# Shaping a minibinder against a Streptomyces RiboL-PSP-HEPN protein

Our target was a RiboL-PSP-HEPN domain-containing protein from Streptomyces, or possibly one domain of it: MGTERKDFNYLTTSGESCLASLSRLYMISGESTVNPEWILVDAVTAVEVHVDRTIESLVADSGISSIPIGRAFLSRYAEDMSRTWDARYQWLADGFGVKVGIEKIRQDFQVLVECRNAIVHGSGHLTRRQQSGLGKFIQLRKQLKSVLDVGVHGTVIVFSRDSAQFSLRVASSFVHGFDRTVLESSHQQGSQV

Our starting point was a minibinder of 63 residues: MKRIERKIERLEAKAMKYGTKIIYLMAKGEPADEKEIKRLQKKSRKVHKKLDKAREEKRRLEQ

Predicted structure:
């Protein structure tokens, strides 16, 4: 059946595992006792794990750890590769030619990350950094509503009944786009060799 | 007792199948699929109602 076949030649095993986790989160989100904010947080975490594993694989495949100066650089910079989403994108682009993020999919995923930050670091309020400029605050509020159907009442984030499902849509779209970008980048590297 | 456990397992598998399909269609993002997504979401909600009922029955049998 077309609905059950695997159409996604570009997905890695890690990407498939991530999507399976998102499918489990979707199943769980149907349970009446589940907090939809936890679904969003867990979805972002699942994607972060997948991206970090992909970066680790790219580092391993580069051969950099087979030479002493490469190992010294890794020991200095390994933590930076996963410290922020900006760092992840920069290392992917500059270190491996994987240019994630000129697409709407990355923009929508970053709204998801901002929402997670408000839940985890703002205790359900937008953080001081998210409020730091009037234009920035107004734009984030619009994005939360348009991408996730998440309202902001004062500084308090407010989920709708659909917000968890929109979060899972954004996360799954990002995983597909990310793995496709990684594969396309490896084909360009391979054709140059 | 084992019969209700098998029923729960079947319902959980069905919920997972719907979730996987919904995630797949959502990731594609095609407007033509939005009706199918809503249809599957409705089916998924019905499965969760059946799961709640089956889990309650299992709890009563374990008293």
């Amino acid at each position: 059946m077309g609905t059950e076949r695997k159409d996604f030649n570009y997905l890695t095993t890690s990407g498939e595992s991530c999507l399976a986790s998102l499918s489990r989160l979707y199943m769980i989100s149907g349970e009446s006792t589940v907090n939809p904010e936890w679904i969003l947080v867990d979805a972002v975490t699942a994607v972060e794990v997948h991206v970090d594993r992909t970066i680790e694989s790219l580092v391993a495949d580069s051969g950099i750890s087979s030479i002493p100066i490469g190992r010294a650089f890794l020991s200095r910079y390994a933590e930076d590769m996963s410290r922020t989403w900006d760092a992840r994108y920069q290392w992917l682009a500059d270190g491996f030619g994987v240019k994630v993020g000129i697409e709407k999919i990355r923009q929508d995923f970053q709204v998801l990350v901002e929402c997670r930050n408000a839940i985890v670091h703002g205790s359900g309020h937008l953080t001081r950094r998210q409020q730091s400029g009037l234009g920035k605050f107004i734009q984030l509020r619009k994005q939360l509503k348009s991408v996730l159907d998440v309202g902001v009442h004062g500084t308090v984030i407010v989920f709708s009944r659909d917000s968890a499902q929109f979060s899972l849509r954004v996360a799954s779209s990002f995983v597909h786009g990310f793995d496709r970008t990684v594969l396309e980048s490896s084909h360009q590297q391979g054709s140059q060799v | 007792m084992k019969r209700i456990e098998r029923k729960i397992e079947r319902l959980e598998a069905k919920a997972m199948k719907y979730g996987t399909k919904i995630i797949y269609l959502m990731a594609k993002g095609e407007p033509a699929d939005e009706k199918e997504i809503k249809r599957l979401q409705k089916k998924s909600r019905k499965v969760h109602k059946k799961l709640d009922k089956a889990r309650e029955e299992k709890r009563r049998l374990e008293q």

The site on the target was mostly helical. One stretch offered L19, A20, L22, S23, R24, Y26, M27 and G30, and another offered Q165, L168, R169, S172, S173 and H176. E4 and R5, with loop residues F8, E31 and S32, completed this mixture of greasy, polar and charged surface.

Each round made a swap in the incumbent, the best design so far. Every structure and outcome here was computed, by predicting the complex and assessing its interface, and none was measured.

## 1. Binder position 22

We began with I to S at position 22, in the binder's first helix, and the design ranked worse. A branched hydrocarbon gave way to a small hydroxyl side chain. Neither the starting design nor the variant could be placed reliably on the target, so no particular contact could be blamed.

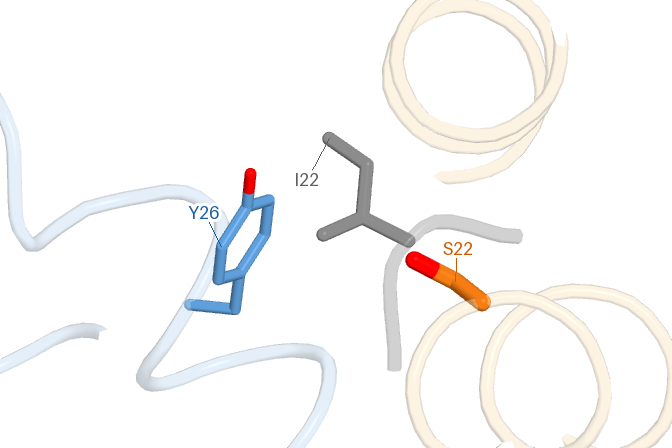
I to S at position 22, with the old side chain in gray, the new one in orange and target Y26 in blue. These views use one predicted model apiece and draw its polar contacts as dashes; the description keeps to bonds found in a majority of the models.

## 2. Binder position 16

With M to S at position 16, also in the first helix, predicted affinity was lower. Serine offered much less nonpolar surface than methionine, which may have mattered, but the pose was uncertain before and after.

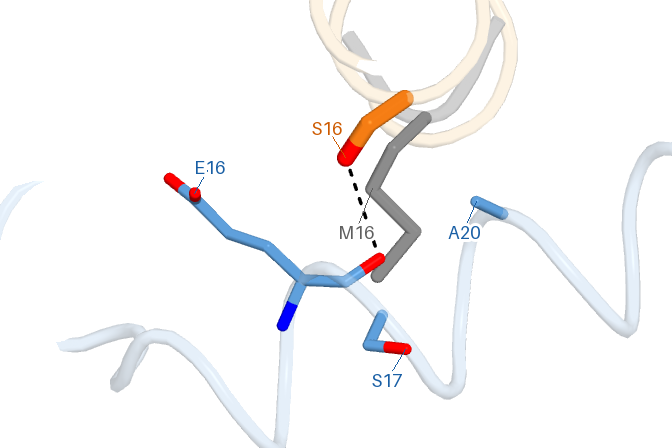
M to S at position 16, with target E16, S17 and A20 and the old binder laid onto the new pose.

## 3. Binder position 34

In the second helix, E to Q at position 34 reduced predicted binding. The swap removed a negative charge while keeping nearly the same shape. Without a trustworthy pose, the role of that charge stayed open.

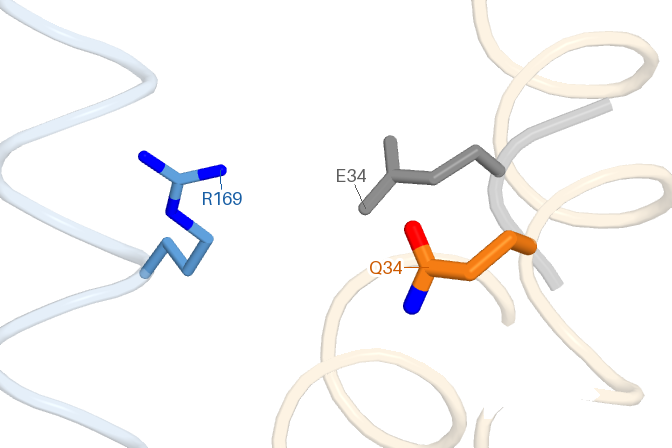
E to Q at position 34, shown with target R169.

## 4. Binder position 19

Back in the first helix, G to E at position 19 ranked worse than the incumbent. A position with no side chain acquired a long, acidic one. Its bulk or charge may have been unwelcome, though neither design docked convincingly enough to tell.

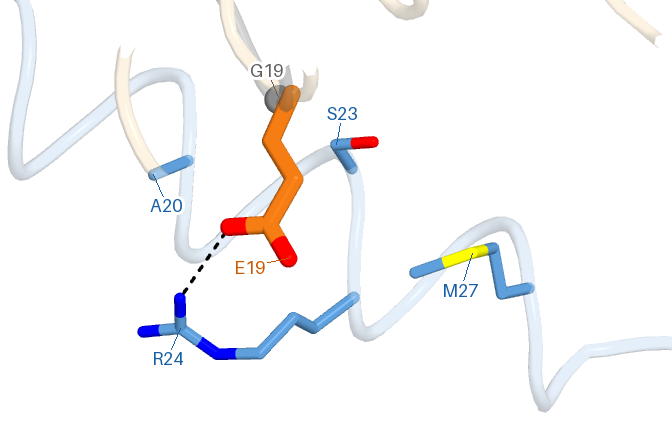
G to E at position 19, with target A20, S23, R24 and M27 and the old binder overlaid on the new pose.

## 5. Binder position 55

Swapping R to L at position 55, in the second helix, lowered predicted affinity. Leucine suited a helix but could not form arginine's salt bridges or hydrogen bonds. There were no dependable contacts to show whether that was the cause.

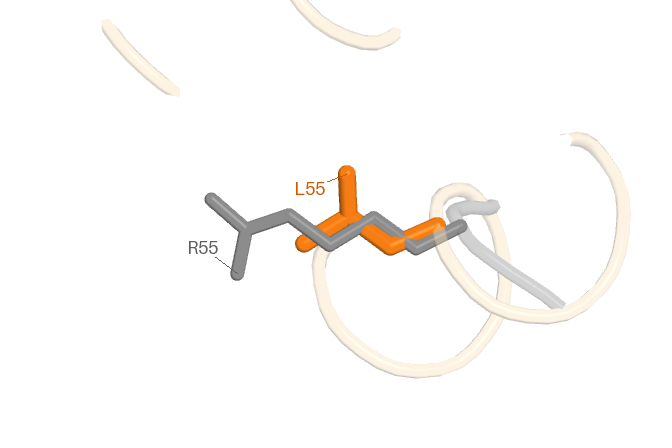
R to L at position 55, with the old binder laid onto the new pose and no target residue near enough to draw.

## 6. Binder position 27

This round tried A to T at position 27, and predicted binding was reduced. Threonine brought a branch close to the backbone of the first helix, something helices generally tolerate less well than alanine. With the binder's placement unresolved, that was only a possible explanation.

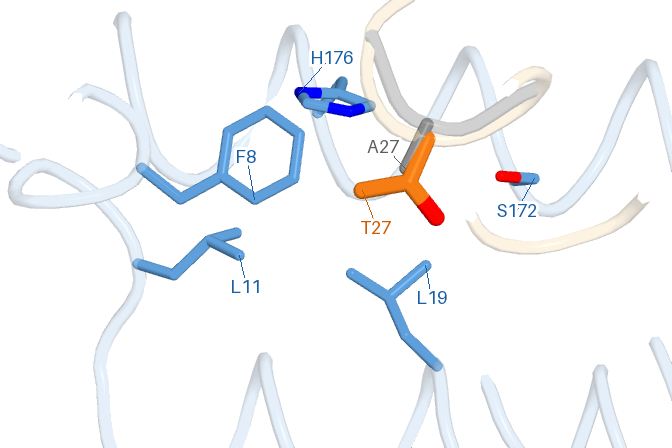
A to T at position 27, with target F8, L11, L19, S172 and H176 and the old binder superposed on the new pose.

## 7. Binder position 21

The design with K to Y at position 21 ranked worse. An aromatic ring replaced a flexible, positive side chain in the first helix. The pose remained doubtful, so contacts offered no explanation.

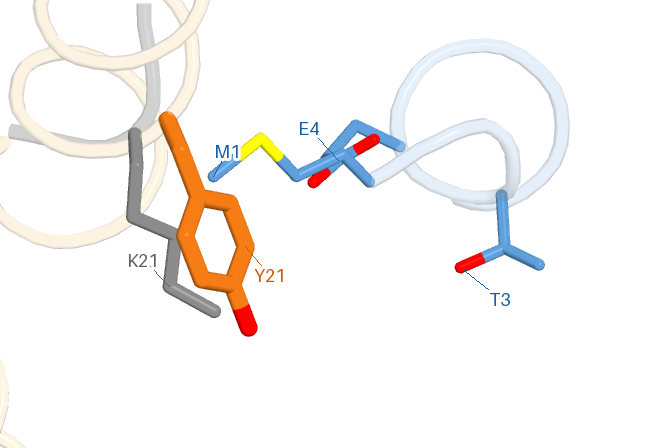
K to Y at position 21, shown with target M1, T3 and E4.

## 8. Binder position 34

For E to N at position 34, predicted affinity came out lower. Like glutamine, asparagine put a neutral amide in place of the acid, this time on a shorter arm. Again there was no reliable interface to interpret.

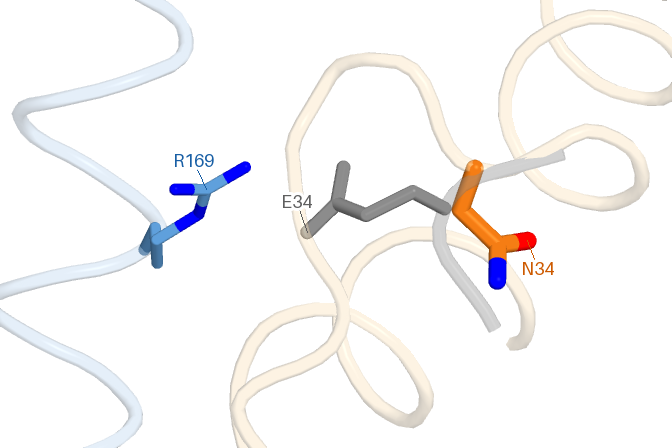
E to N at position 34, shown with target R169.

## 9. Binder position 21

Changing K to N at position 21 left predicted binding about the same, and the pose was still unsettled. Tyrosine and asparagine both removed the positive charge, so the earlier penalty probably had more to do with tyrosine itself.

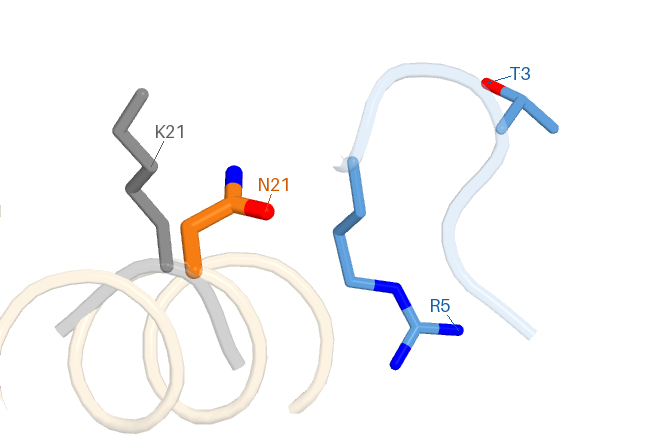
K to N at position 21, shown with target T3 and R5.

## 10. Binder position 27

Next came A to V at position 27, which ranked worse. Valine had threonine's branched shape without its hydroxyl. Their shared result suggested a problem of size or branching, though no credible pose was available to confirm it.

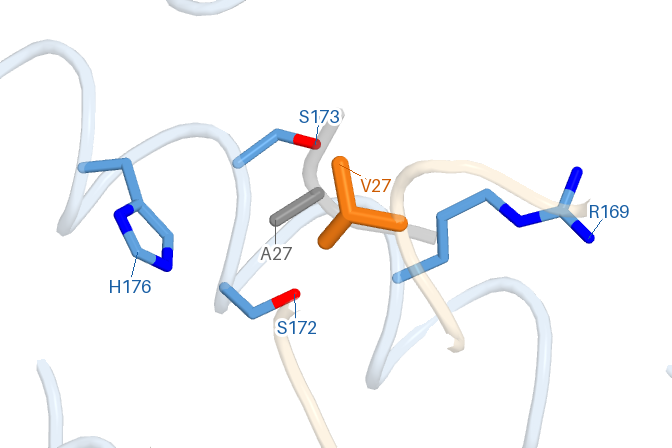
A to V at position 27, shown with target R169, S172, S173 and H176.

## 11. Binder position 60

Near the end of the second helix, R to K at position 60 made no appreciable difference to predicted affinity. The swap kept a long, positive side chain, and the binder still lacked a definite placement. The starting design remained the incumbent.

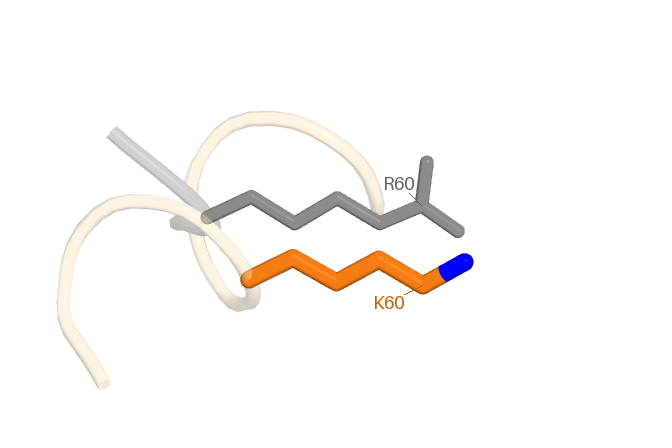
R to K at position 60, with no target residue close enough to draw.

## 12. Binder position 24

With Y to W at position 24, in the first helix, the design ranked far better. For the first time the binder had a well-defined pose, in which its W24 rested against target L11 and L19.

Why might one aromatic do so much more than another? Tryptophan's fused rings offered a broader surface for those leucines, and that plausibly helped settle the helix in one place. This design became the incumbent, and W24 was carried forward.

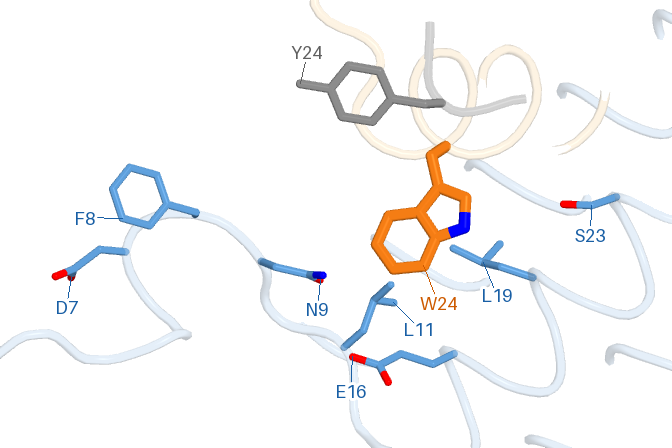
Y to W at position 24, shown with target D7, F8, N9, L11, E16, L19 and S23.

## 13. Binder position 19

The swap of G to A at position 19 improved predicted binding. Glycine had only grazed target S23 and Y26, whereas alanine nestled against target Y26 and M27.

The added methyl probably filled a small gap beside these largely nonpolar side chains, and it may also have steadied the helix. A snug, greasy spot would fit glutamate's poor showing too, although that came in the starting design. The new incumbent carried both A19 and W24.

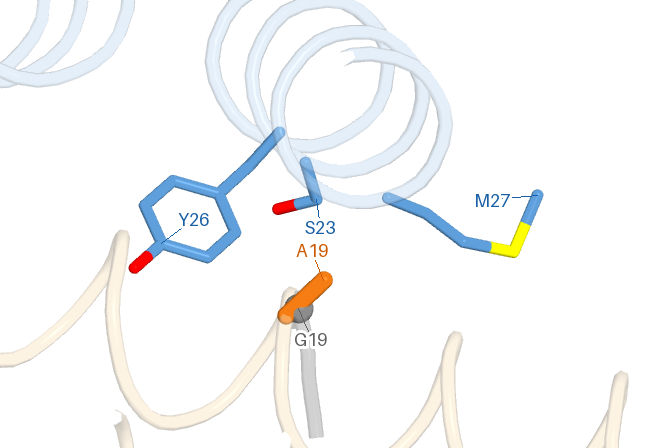
G to A at position 19, shown with target S23, Y26 and M27.

## 14. Binder position 34

After E to Y at position 34, predicted binding was essentially unchanged. The glutamate had formed a salt bridge with target R169, and tyrosine found no lasting partner on the target.

Apparently the bridge was dispensable here, perhaps because water competed for both charges. That left the earlier glutamine and asparagine penalties, seen in a design with no settled pose, unexplained. The incumbent kept E34.

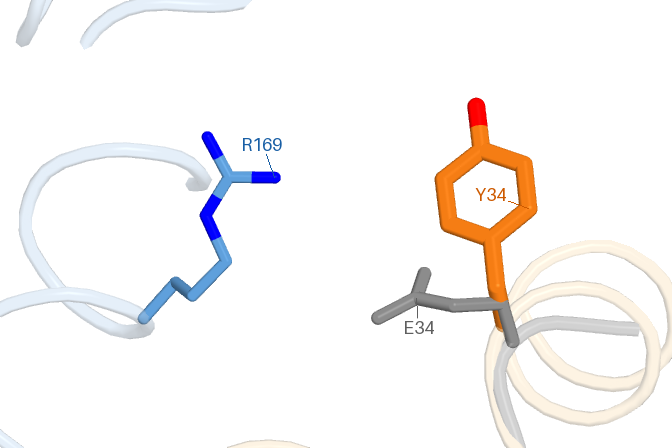
E to Y at position 34, shown with target R169.

## 15. Binder position 44

In the second helix, S to N at position 44 ranked about level with the incumbent. Both small polar side chains merely brushed target Y26, so there was probably little to gain or lose. Serine stayed.

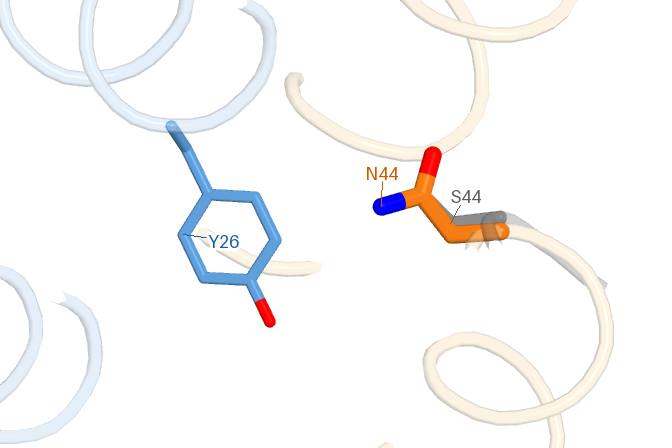
S to N at position 44, shown with target Y26.

## 16. Binder position 28

With K to N at position 28, in the first helix, predicted affinity was far lower. Lysine had lain against target F8, while asparagine met target I105 instead. The effects spread: binder A27 lost its packing against target L19 and S172, and binder I23 gained packing and a backbone hydrogen bond with target S172.

One reading was that lysine's long hydrocarbon stem suited the phenylalanine ring, and that a short amide let the helix shift. The new contacts evidently did not compensate, and K28 was retained.

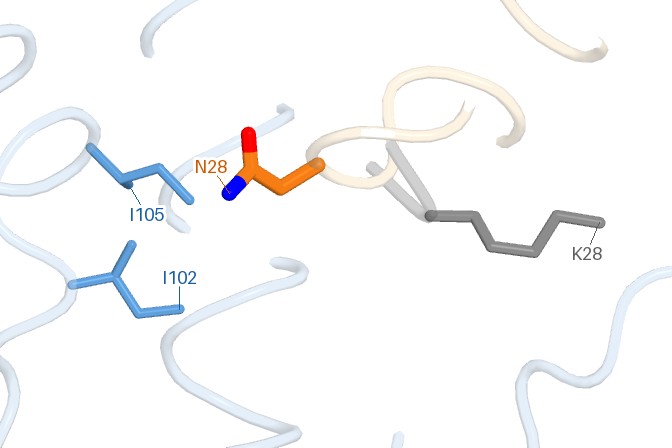
K to N at position 28, with target I102 and I105 and the old binder laid onto the new pose.

## 17. Binder position 20

Swapping T to K at position 20 reduced predicted binding. This first-helix position made only glancing contact with target S23, both as threonine and as the longer, charged lysine. The contacts did not account for the drop, and the incumbent stood.

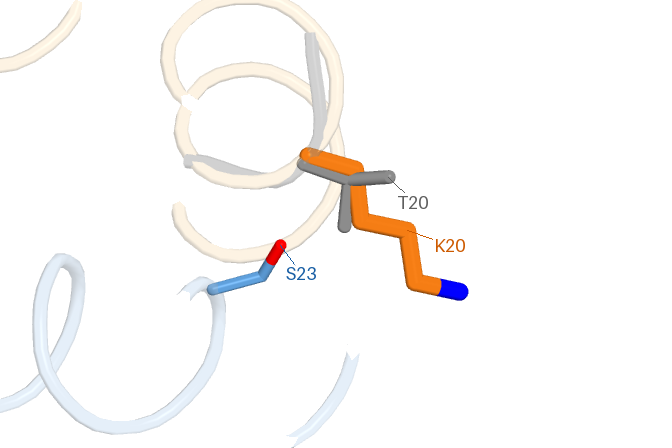
T to K at position 20, shown with target S23.

## 18. Binder position 23

The design with I to S at position 23 ranked far worse. From the first helix, isoleucine had fitted among target L19, L22, S23 and Y26. With serine, the binder could no longer be placed with confidence. A small polar group presumably could not cover that mostly hydrophobic patch, and the swap was dropped.

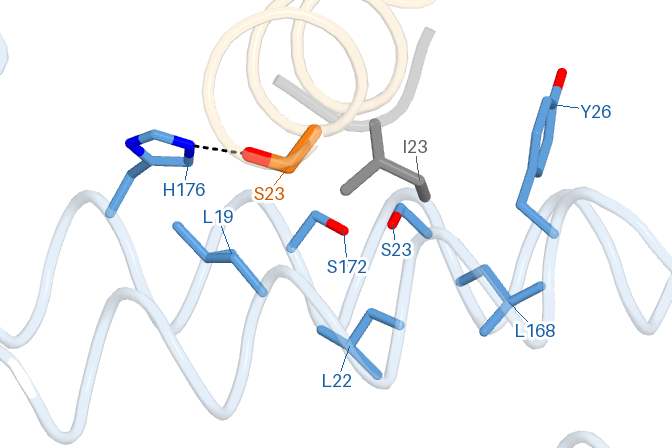
I to S at position 23, shown with target L19, L22, S23, Y26, L168, S172 and H176.

## The resulting design

The best design overall carried Y to W at position 24 and G to A at position 19, and it ranked far better than the start: MKRIERKIERLEAKAMKYATKIIWLMAKGEPADEKEIKRLQKKSRKVHKKLDKAREEKRRLEQ

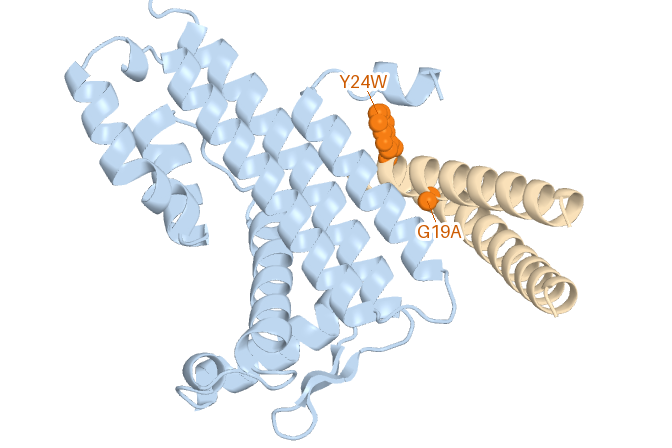
The whole final complex, with the target in pale blue, the binder in pale orange and the changed side chains, A19 and W24, as orange spheres.

## What this target wanted

In the confidently predicted final interface, the binder's first helix did most of the packing. Its A15, M16 and A19 gathered around target M27, its I22 met target Y26, and its I23 covered the patch around target L19 and L22. Binder W24 now lay against target E4, R5, F8 and L19, with binder K28 also on F8. Binder A27 touched target L19 and S172, while binder M26 leaned on target R169 and made a backbone hydrogen bond to target S173.

The second helix added more polar contacts. Its Q41 hydrogen-bonded to target Y26, and its H48 packed against target M27 and G30 while hydrogen-bonding to the M27 backbone. Neither position was varied. Binder E34 and R55 formed salt bridges with target R169 and E31, respectively, although tyrosine replaced E34 at no evident cost.

So what did the predictions favor? Most clearly, they favored a broad aromatic at binder position 24, a substantial hydrophobic side chain at 23, a small nonpolar one at 19 and lysine's long reach at 28. More tentatively, from rounds with uncertain poses, they favored keeping binder M16, I22 and R55, and avoiding glutamate at 19, amides at 34 and branched residues at 27. Lysine at 20 was also disfavored. The swaps most worth avoiding were those that put short polar side chains at 23 or 28, facing the target's leucines and aromatic rings.